The target was thioredoxin from Latilactobacillus: MIQTVTEQNIASFVQTQPLVILDFWADWCAPCRIMTPMITELHEQLADQFGLGTVDVEDQAALAEQYAIQSVPTLLIFKNGQATEKVTGAFPKEKLKRYLDKKIAEM

The starting binder was an antibody Fv, with heavy-chain and light-chain variable domains: VH: QVELVQSGAEVKKPGESLKISCKGSGYNTDTFDDGWVRQAPGKGLEWMGEIDLLSSVTEYSPSFQGQVTISADKSISTAYLQWSSLKASDTAMYYCARETLSIGLFAYWGQGTLVTVSS VL: DIALTQPASVSGSPGQSITISCTGTSSDIGDFSFVSWYQQHPGKAPKLMIYEDSIRPSGVSNRFSGSKSGNTASLTISGLQAEDEADYYCSSIMLVVNRMVFGGGTKLTVL

The predicted pose of the binder on its target:
Amino acid sequence: MIQTVTEQNIASFVQTQPLVILDFWADWCAPCRIMTPMITELHEQLADQFGLGTVDVEDQAALAEQYAIQSVPTLLIFKNGQATEKVTGAFPKEKLKRYLDKKIAEM
Amino acid sequence: QVELVQSGAEVKKPGESLKISCKGSGYNTDTFDDGWVRQAPGKGLEWMGEIDLLSSVTEYSPSFQGQVTISADKSISTAYLQWSSLKASDTAMYYCARETLSIGLFAYWGQGTLVTVSS
Amino acid sequence: DIALTQPASVSGSPGQSITISCTGTSSDIGDFSFVSWYQQHPGKAPKLMIYEDSIRPSGVSNRFSGSKSGNTASLTISGLQAEDEADYYCSSIMLVVNRMVFGGGTKLTVL
Repeated sequence: MIQTVTEQNIASFVQTQPLVILDFWADWCAPCRIMTPMITELHEQLADQFGLGTVDVEDQAALAEQYAIQSVPTLLIFKNGQATEKVTGAFPKEKLKRYLDKKIAEM
Repeated sequence: QVELVQSGAEVKKPGESLKISCKGSGYNTDTFDDGWVRQAPGKGLEWMGEIDLLSSVTEYSPSFQGQVTISADKSISTAYLQWSSLKASDTAMYYCARETLSIGLFAYWGQGTLVTVSS
Repeated sequence: DIALTQPASVSGSPGQSITISCTGTSSDIGDFSFVSWYQQHPGKAPKLMIYEDSIRPSGVSNRFSGSKSGNTASLTISGLQAEDEADYYCSSIMLVVNRMVFGGGTKLTVL
């Protein structure tokens, strides 16, 4: 299940699984139109291994500011409820899957 | 800091085999693929291909597919570029470079390996 | 067409600003690709100057800036200095496939 994440639910959501990934995006972001479907598909293939949330930076400017999200697309990685790294930009699906497999293996 | 150290310069004859290496140190969590870039004397940069050290997945530029072999040894953080039969036209500087996920391109470069192929 | 087009050379005087262009097809440079710029002094490995069209890595002077509009990327060097004399290469990575291309390079001469 993919969660729409807001200021109100982020604290609870990042505690729901050991590995949680937040996809920061915007309507004006052309690369996001490729990146969001890619990570959504990979989440379905790997569903029990990480939680996936999406953050619309236009609706959630305070969250973007809090985590210093300066461009989109950006993935924010939470391990055990703590933000540990950001990955800015979009990249090929096979590289994204290898990155996710690595994050899962780090848990 | 990440450092990439390449094997030394090579002087070879046409038809000989060669394997050059690129050893990484200071590995970080956002490092992804190691790539090879050719620069013929007086010419520009050409992407040859890249390899994921972890999975051994390789990609080749169409211009170099079947001309070279890219391989890796994860246990010593080393990528390799290999020819089975060198040609005079293989004379060039060969750089390895390390891709990071955050920029998708080569943030770190080795010092280069000069390969000279002459009869 | 996978090659990016750069001018073969540009020149400028100390203190001036110069711009180096990099043009591709829509599949090479556009909304679904990222452009990077590399500086190469003679006998040295290339150095990353700009990535993701306009971002400077840590340690790169703010005299270097990048932009992208349509199918053309630009590297601008302000306050030109003698040490800026080098070859400059653009590159593009396509976001849908794992493929990278370089431009032919531009020799910058500081007069």

The site had a charged side and a greasy side. Heavy-chain D33, E50, D52 and E99 gathered around the target's positively charged K95 and R98, while the light chain lay against target A30, P31, I34 and the loop around A90. Numbering runs sequentially along each chain and follows no antibody scheme.

All structures and binding effects here were computed, not measured. In each trial, a script mutated the best design so far, called the incumbent.

Trial 1 changed heavy-chain L to V at position 101, a mutation computed to be favorable. Leucine had rested against target F91 and Y99. Valine kept Y99, traded F91 for V87 and formed a backbone-to-backbone hydrogen bond with target T88. The shorter side chain may have let the loop settle against the target's strand. This variant became the incumbent.

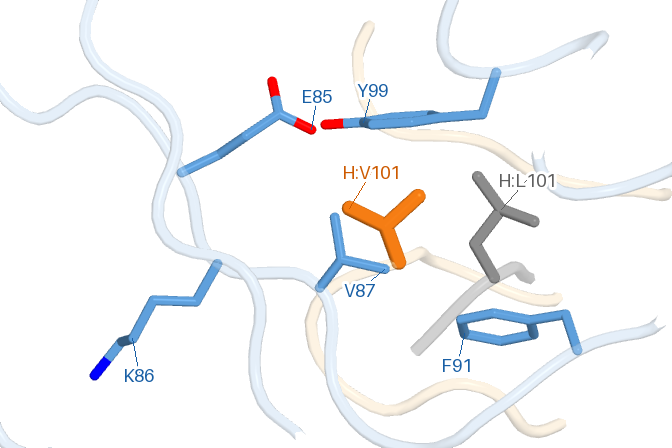
Heavy-chain L to V at position 101 near target V87, F91 and Y99, with the old side chain gray, the new one orange and target residues blue. Only one of the repeated predictions is pictured each time, with dashes for its possible hydrogen bonds; some don't hold up in repeat predictions, and the text doesn't count them.

Trial 2, light-chain V to Y at position 96, was expected to make little difference. Valine had no lasting contact with the target, whereas tyrosine reached target I34. That extra contact brought no clear advantage, and the mutation was dropped.

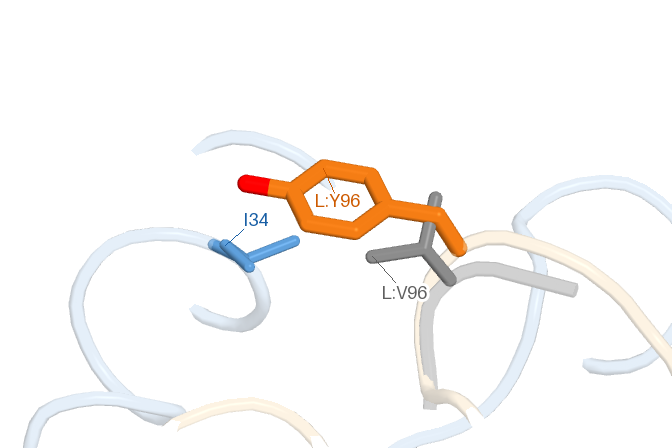
Light-chain V to Y at position 96, beside target I34.

Trial 3 combined heavy-chain D to G at position 33 with S to K at position 55. The calculation strongly disfavored the pair and found no reliable binding arrangement. Aspartate had formed salt bridges with target K95 and R98, while serine only grazed R98. Removing a negative charge and adding a positive one beside these basic residues could both have contributed.

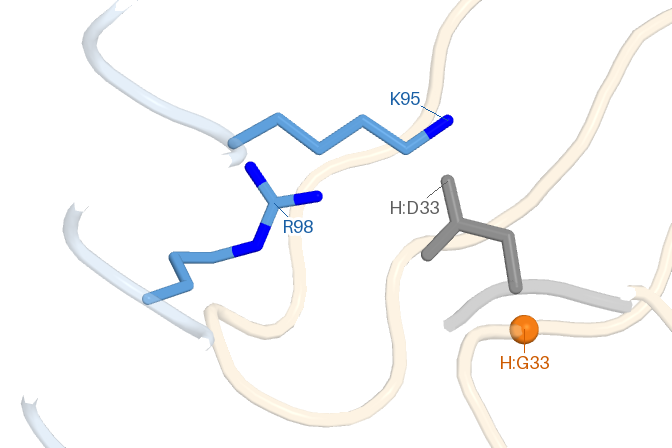
Heavy-chain D to G at position 33, overlaid on the earlier pose with target K95 and R98.

In trial 4, heavy-chain L to V at position 54 and S to L at position 102 were together expected to reduce affinity sharply. The original leucine had leaned on target K102, and the serine had a backbone hydrogen bond to target T88. The variant could not be placed with confidence, so lost packing and crowding near the strand are only possible explanations.

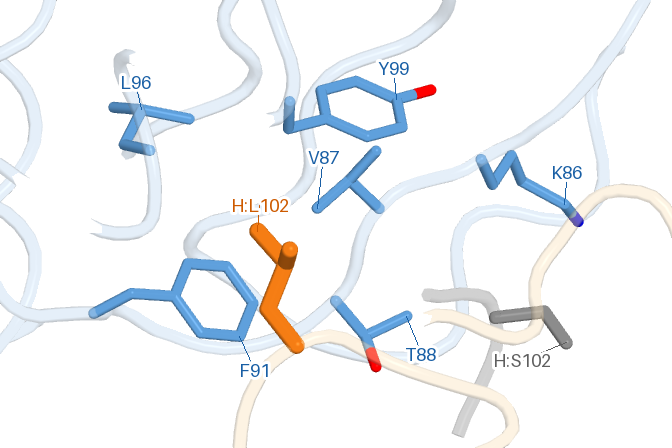
Heavy-chain S to L at position 102, overlaid on the earlier pose near target V87, T88 and F91.

Trial 5 made two heavy-chain mutations, T to S at position 29 and F to L at position 32, and was computed to be roughly neutral. Serine found a hydrogen bond to target K103 where threonine had no steady partner. Leucine kept phenylalanine's contacts with target F91 and Y99 but lost V87 and K95. Gain and loss may have offset each other, and the incumbent stayed.

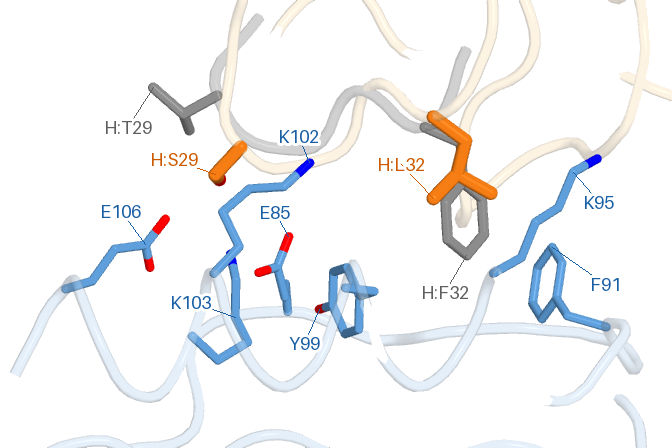
Heavy-chain T to S at position 29 and F to L at position 32, with target F91, Y99 and K103.

Heavy-chain D to E at position 33 and S to Q at position 55 came together in trial 6 and were expected to hurt badly. No dependable pose emerged. Glutamate preserved the charge, so aspartate's salt bridges to target K95 and R98 may have depended on its shorter reach. Alternatively, glutamine may have been too large for a spot where serine just brushed R98.

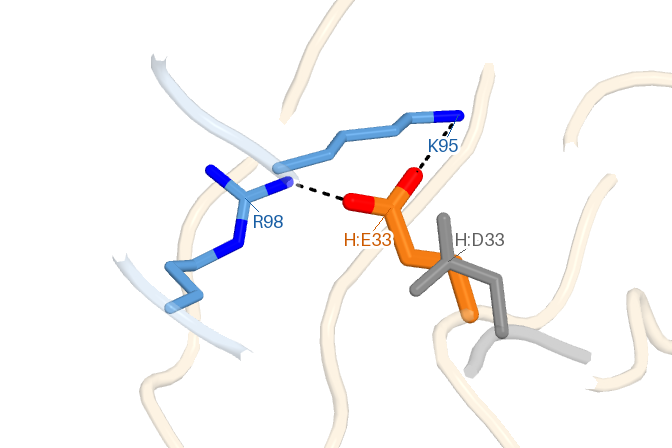
Heavy-chain D to E at position 33, with target K95 and R98.

Trial 7 paired heavy-chain F to V at position 32 with V to F at position 57, a combination computed to be highly unfavorable. The original phenylalanine had touched target V87, F91, K95 and Y99, and the original valine had sat against target R98. The swap may have left a gap at one site and crowded the other, but the predicted structure was too uncertain to tell.

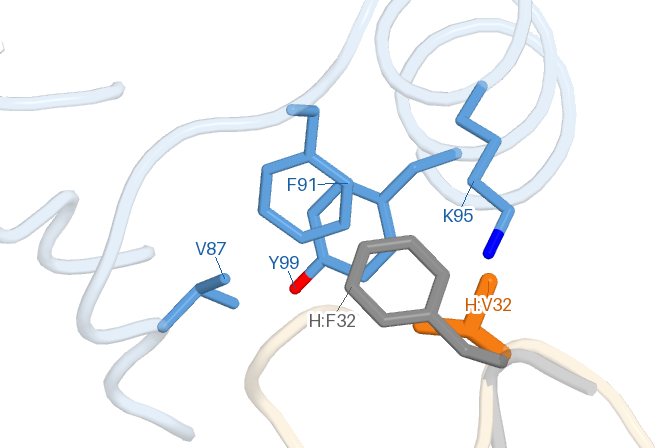
Heavy-chain F to V at position 32, among target V87, F91, K95 and Y99.

Trial 8 introduced heavy-chain T to Y at position 29 and light-chain I to Y at position 55. The calculation disfavored them. The heavy-chain tyrosine found no stable partner, and the light-chain one touched target S71 as isoleucine had. Nearby packing shifted, and light-chain E52 lost its hydrogen bonds to target S71 and T88, which may account for the decline.

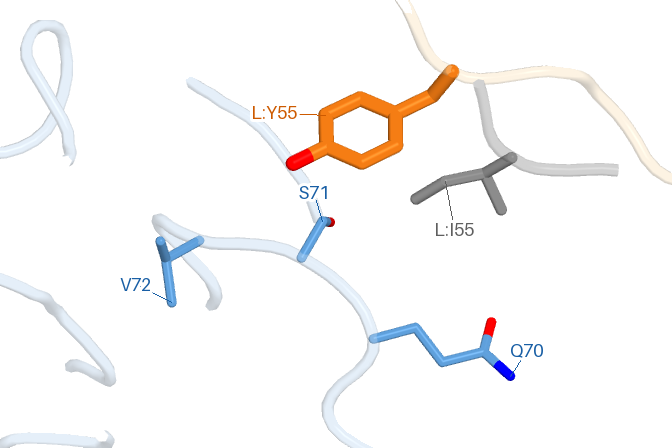
Light-chain I to Y at position 55, near target Q70, S71 and V72.

In trial 9, heavy-chain S to P at position 102 was expected to hurt. Serine's backbone hydrogen bond to target T88 gave way to a glancing contact. Proline lacks a backbone NH and restricts loop shape, either of which could have spoiled the fit. Neighboring heavy-chain I103 gained contacts with target P92 and K95, but light-chain E52 lost its bond to target S71.

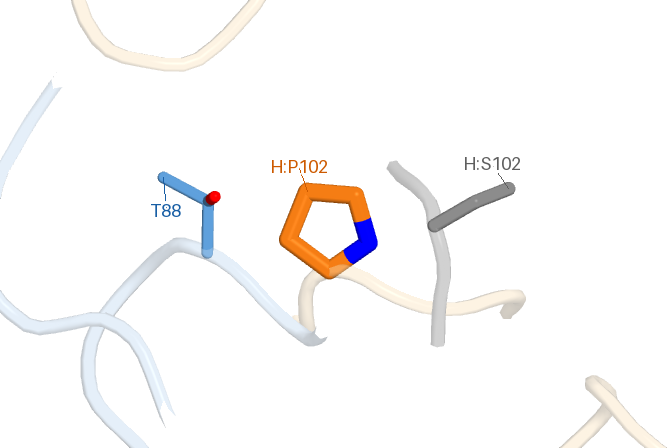
Heavy-chain S to P at position 102 beside target T88, with the old binder overlaid on the new pose.

Trial 10 changed heavy-chain V to I at position 101 and was computed to be unfavorable. Isoleucine still met target V87 and Y99, but the backbone bond with T88 disappeared, as did the salt bridge from heavy-chain D33 to target K95. Leucine had also lacked that backbone bond, suggesting that one extra carbon was enough to hold the loop off the strand.

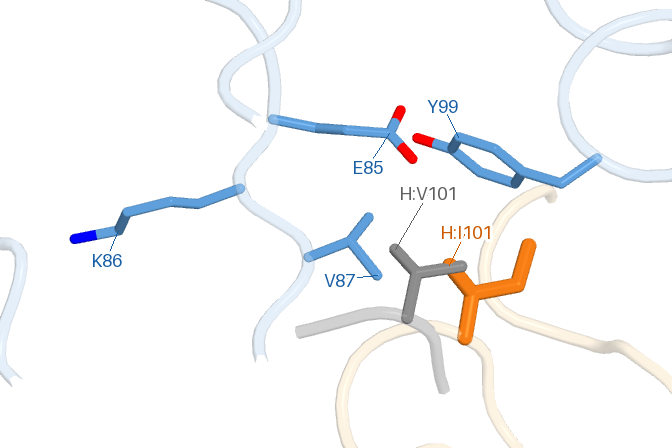
Heavy-chain V to I at position 101, with target K86, V87 and Y99.

Trial 11 brought heavy-chain D to K at position 52 and E to G at position 99, which were expected to reduce affinity greatly. Aspartate had formed a salt bridge with target R98, and glutamate with target K95. No trustworthy pose remained, plausibly because the basic patch had lost acidic partners and now faced a like charge.

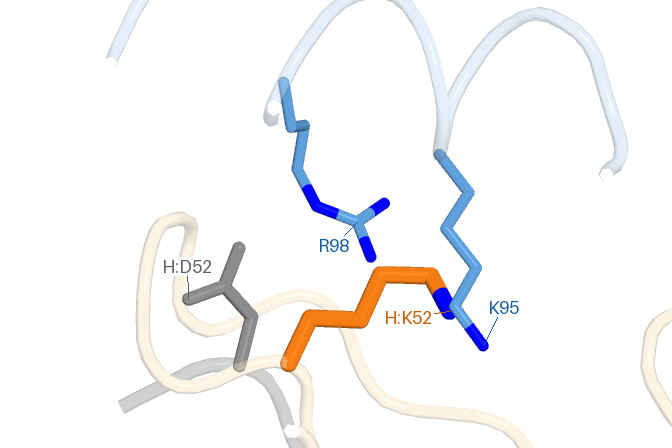
Heavy-chain D to K at position 52, overlaid on the earlier pose with target K95 and R98.

Heavy-chain F to Y at position 32, the only mutation in trial 12, was disfavored by the calculation. Tyrosine made a hydrogen bond to target E85 but gave up phenylalanine's packing against V87, F91, K95 and Y99. Accommodating the hydroxyl apparently cost more in nonpolar contact than the new bond returned.

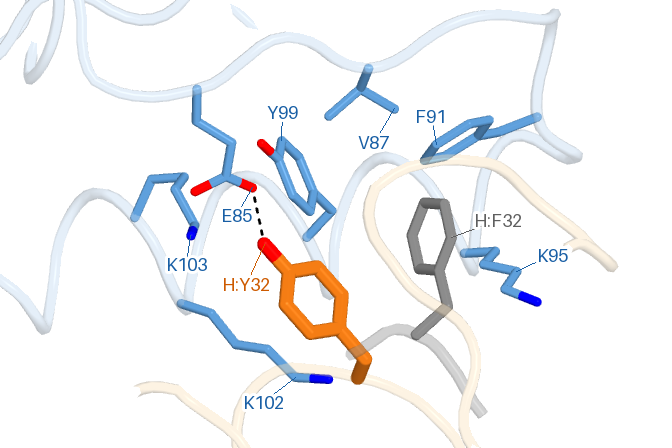
Heavy-chain F to Y at position 32, near target E85, V87, F91 and Y99.

Trial 13 combined heavy-chain F to L at position 32 with S to T at position 55, and the pair was expected to help. Leucine lost target V87 but held F91, K95 and Y99, while threonine, like serine, only skimmed target R98. Heavy-chain T29 gained hydrogen bonds to target E85 and K103, perhaps because its loop had resettled. The same leucine had been part of a neutral pair in trial 5, and neither mutation was tested alone, so the credit cannot be divided. Both entered the incumbent.

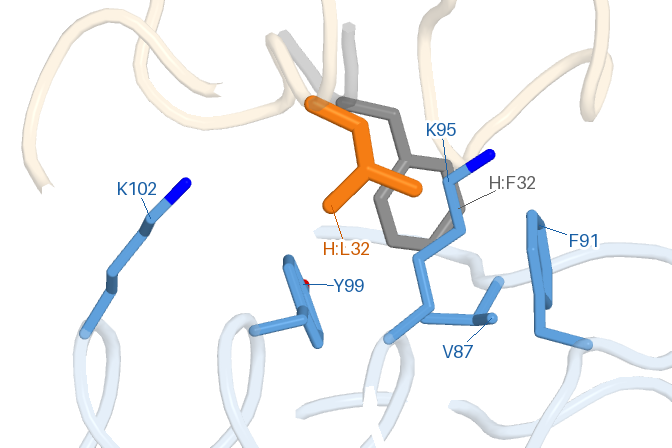
Heavy-chain F to L at position 32, with target V87, F91, K95 and Y99.

In trial 14, heavy-chain T to S at position 29 and V to I at position 101 were computed to be very unfavorable. Serine made a hydrogen bond to target E106 in place of threonine's bonds to E85 and K103. Isoleucine added contact with target F91, but both it and heavy-chain S102 lost their backbone bonds to target T88. As in trial 10, extra bulk seemed to disturb the strand pairing, though the serine may have shared the blame.

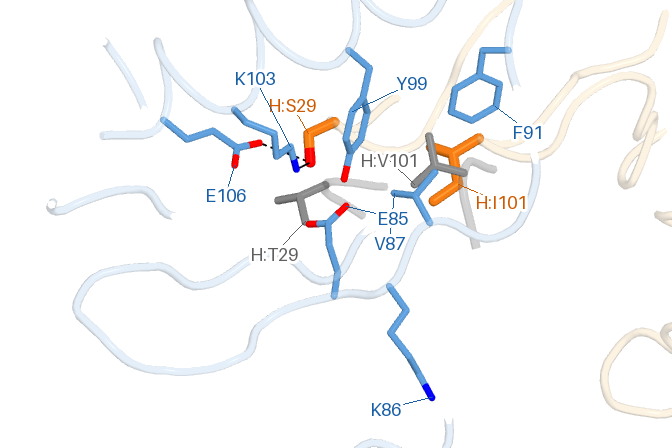
Heavy-chain T to S at position 29 and V to I at position 101, near target E85, V87, F91, K103 and E106.

Trial 15 changed light-chain I to L at position 55 and N to W at position 98. Together they were expected to enhance affinity substantially. Leucine, like isoleucine, hardly reached target Q70 and S71. Tryptophan exchanged asparagine's hydrogen bond to target K95 for packing across A90, F91 and P92. Heavy-chain E99 also gained contact with target F91, while light-chain D31 left target A30. A broad ring covering a nonpolar loop is the likelier explanation, although no variant isolated it. Both mutations were carried forward.

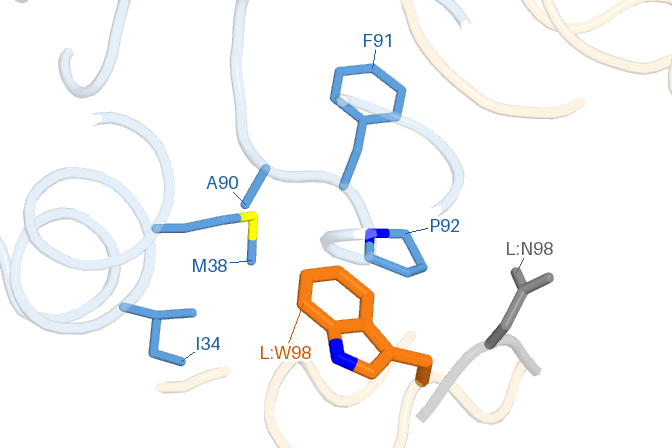
Light-chain N to W at position 98 near target A90, F91 and P92, with the old binder overlaid on the new pose.

Trial 16 joined heavy-chain S to N at position 102 with light-chain I to V at position 29, and the calculation heavily disfavored the result. Asparagine retained the backbone bond to target T88, and the light-chain position had no steady contact before or after. Elsewhere, heavy-chain T29 lost its bond to target E85, and heavy-chain E99 its packing against target F91 and K95. Contacts at the mutated sites did not explain so large a drop.

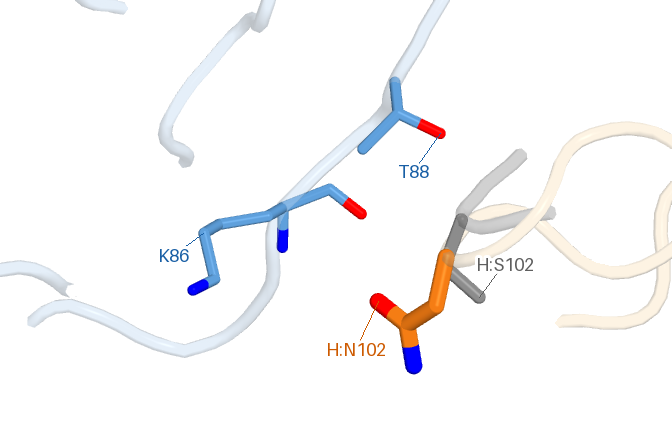
Heavy-chain S to N at position 102, beside target K86 and T88.

In trial 17, heavy-chain S to N at position 102 came with light-chain V to T at position 97, and the two were expected to hurt severely. Neither light-chain residue engaged the target consistently. Asparagine lost serine's backbone bond and merely brushed target V87 and T88. Heavy-chain T29 also lost its bonds to target E85 and K103, suggesting a disturbance that spread between loops.

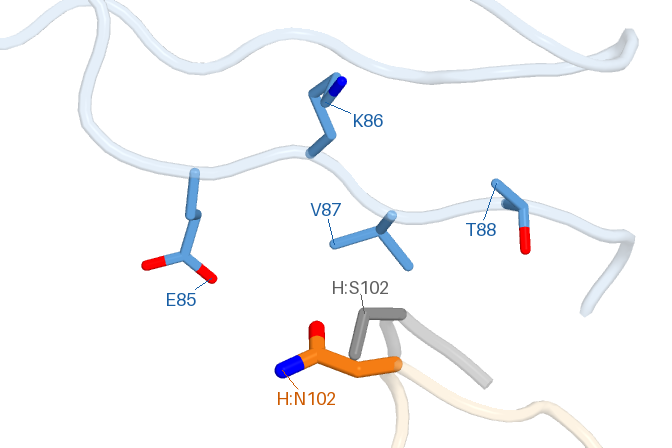
Heavy-chain S to N at position 102, with target E85, K86, V87 and T88.

Trial 18 paired heavy-chain S to N at position 102 with light-chain I to L at position 93 and was computed to be strongly unfavorable. The light-chain position remained without a steady contact, and the bond from heavy-chain position 102 to target T88 vanished. Heavy-chain D30 gained a salt bridge to target K102, but heavy-chain T29 lost its hydrogen bonds. Asparagine was common to trials 16 through 18, making it the probable cause, though it was never tested alone.

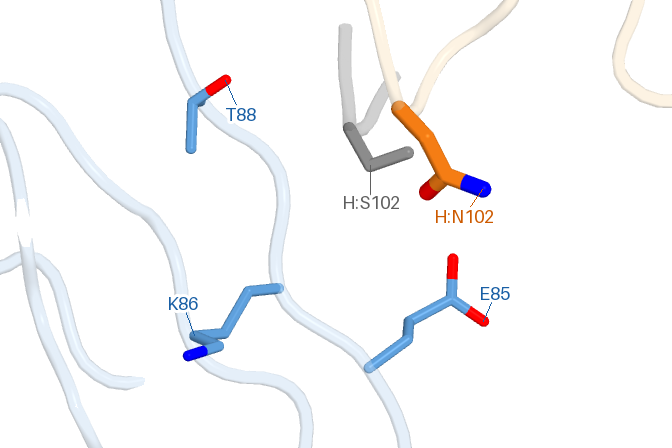
Heavy-chain S to N at position 102, near target E85, K86 and T88.

The best design overall was the incumbent from trial 15, which the calculation strongly favored over the start. Its heavy chain carried F to L at position 32, S to T at position 55 and L to V at position 101. Its light chain carried I to L at position 55 and N to W at position 98.

The final sequences were: VH: QVELVQSGAEVKKPGESLKISCKGSGYNTDTLDDGWVRQAPGKGLEWMGEIDLLTSVTEYSPSFQGQVTISADKSISTAYLQWSSLKASDTAMYYCARETVSIGLFAYWGQGTLVTVSS VL: DIALTQPASVSGSPGQSITISCTGTSSDIGDFSFVSWYQQHPGKAPKLMIYEDSLRPSGVSNRFSGSKSGNTASLTISGLQAEDEADYYCSSIMLVVWRMVFGGGTKLTVL

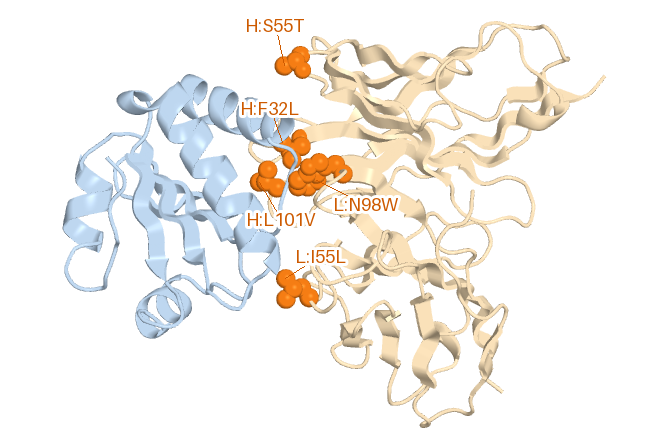
The final complex, with the target pale blue, the binder pale orange and side chains that differ from the start shown as orange spheres.

Against this thioredoxin, the predictions favored a binder that met target K95 and R98 with acidic side chains, here heavy-chain D33, E50, D52 and E99. They also favored small residues along the target's strand, where heavy-chain V101 and S102 made backbone hydrogen bonds to T88. Around target F91, the preference was for nonpolar surface, supplied by heavy-chain L32 and the large ring of light-chain W98, though each arrived with a second mutation. Polar heavy-chain T29 and light-chain E52 added hydrogen bonds whose loss often accompanied poorer results.

The predictions argued against stripping acids from the charged cluster or adding lysine beside it. They also discouraged leucine or isoleucine at heavy-chain position 101, proline at 102 and tyrosine at 32. On evidence from paired mutations only, the same caution applied to lengthening heavy-chain D33 or enlarging heavy-chain S102. Extra bulk looked most useful over the target's A90 to P92 loop, while beside T88 the calculation preferred side chains small enough to let the backbones meet.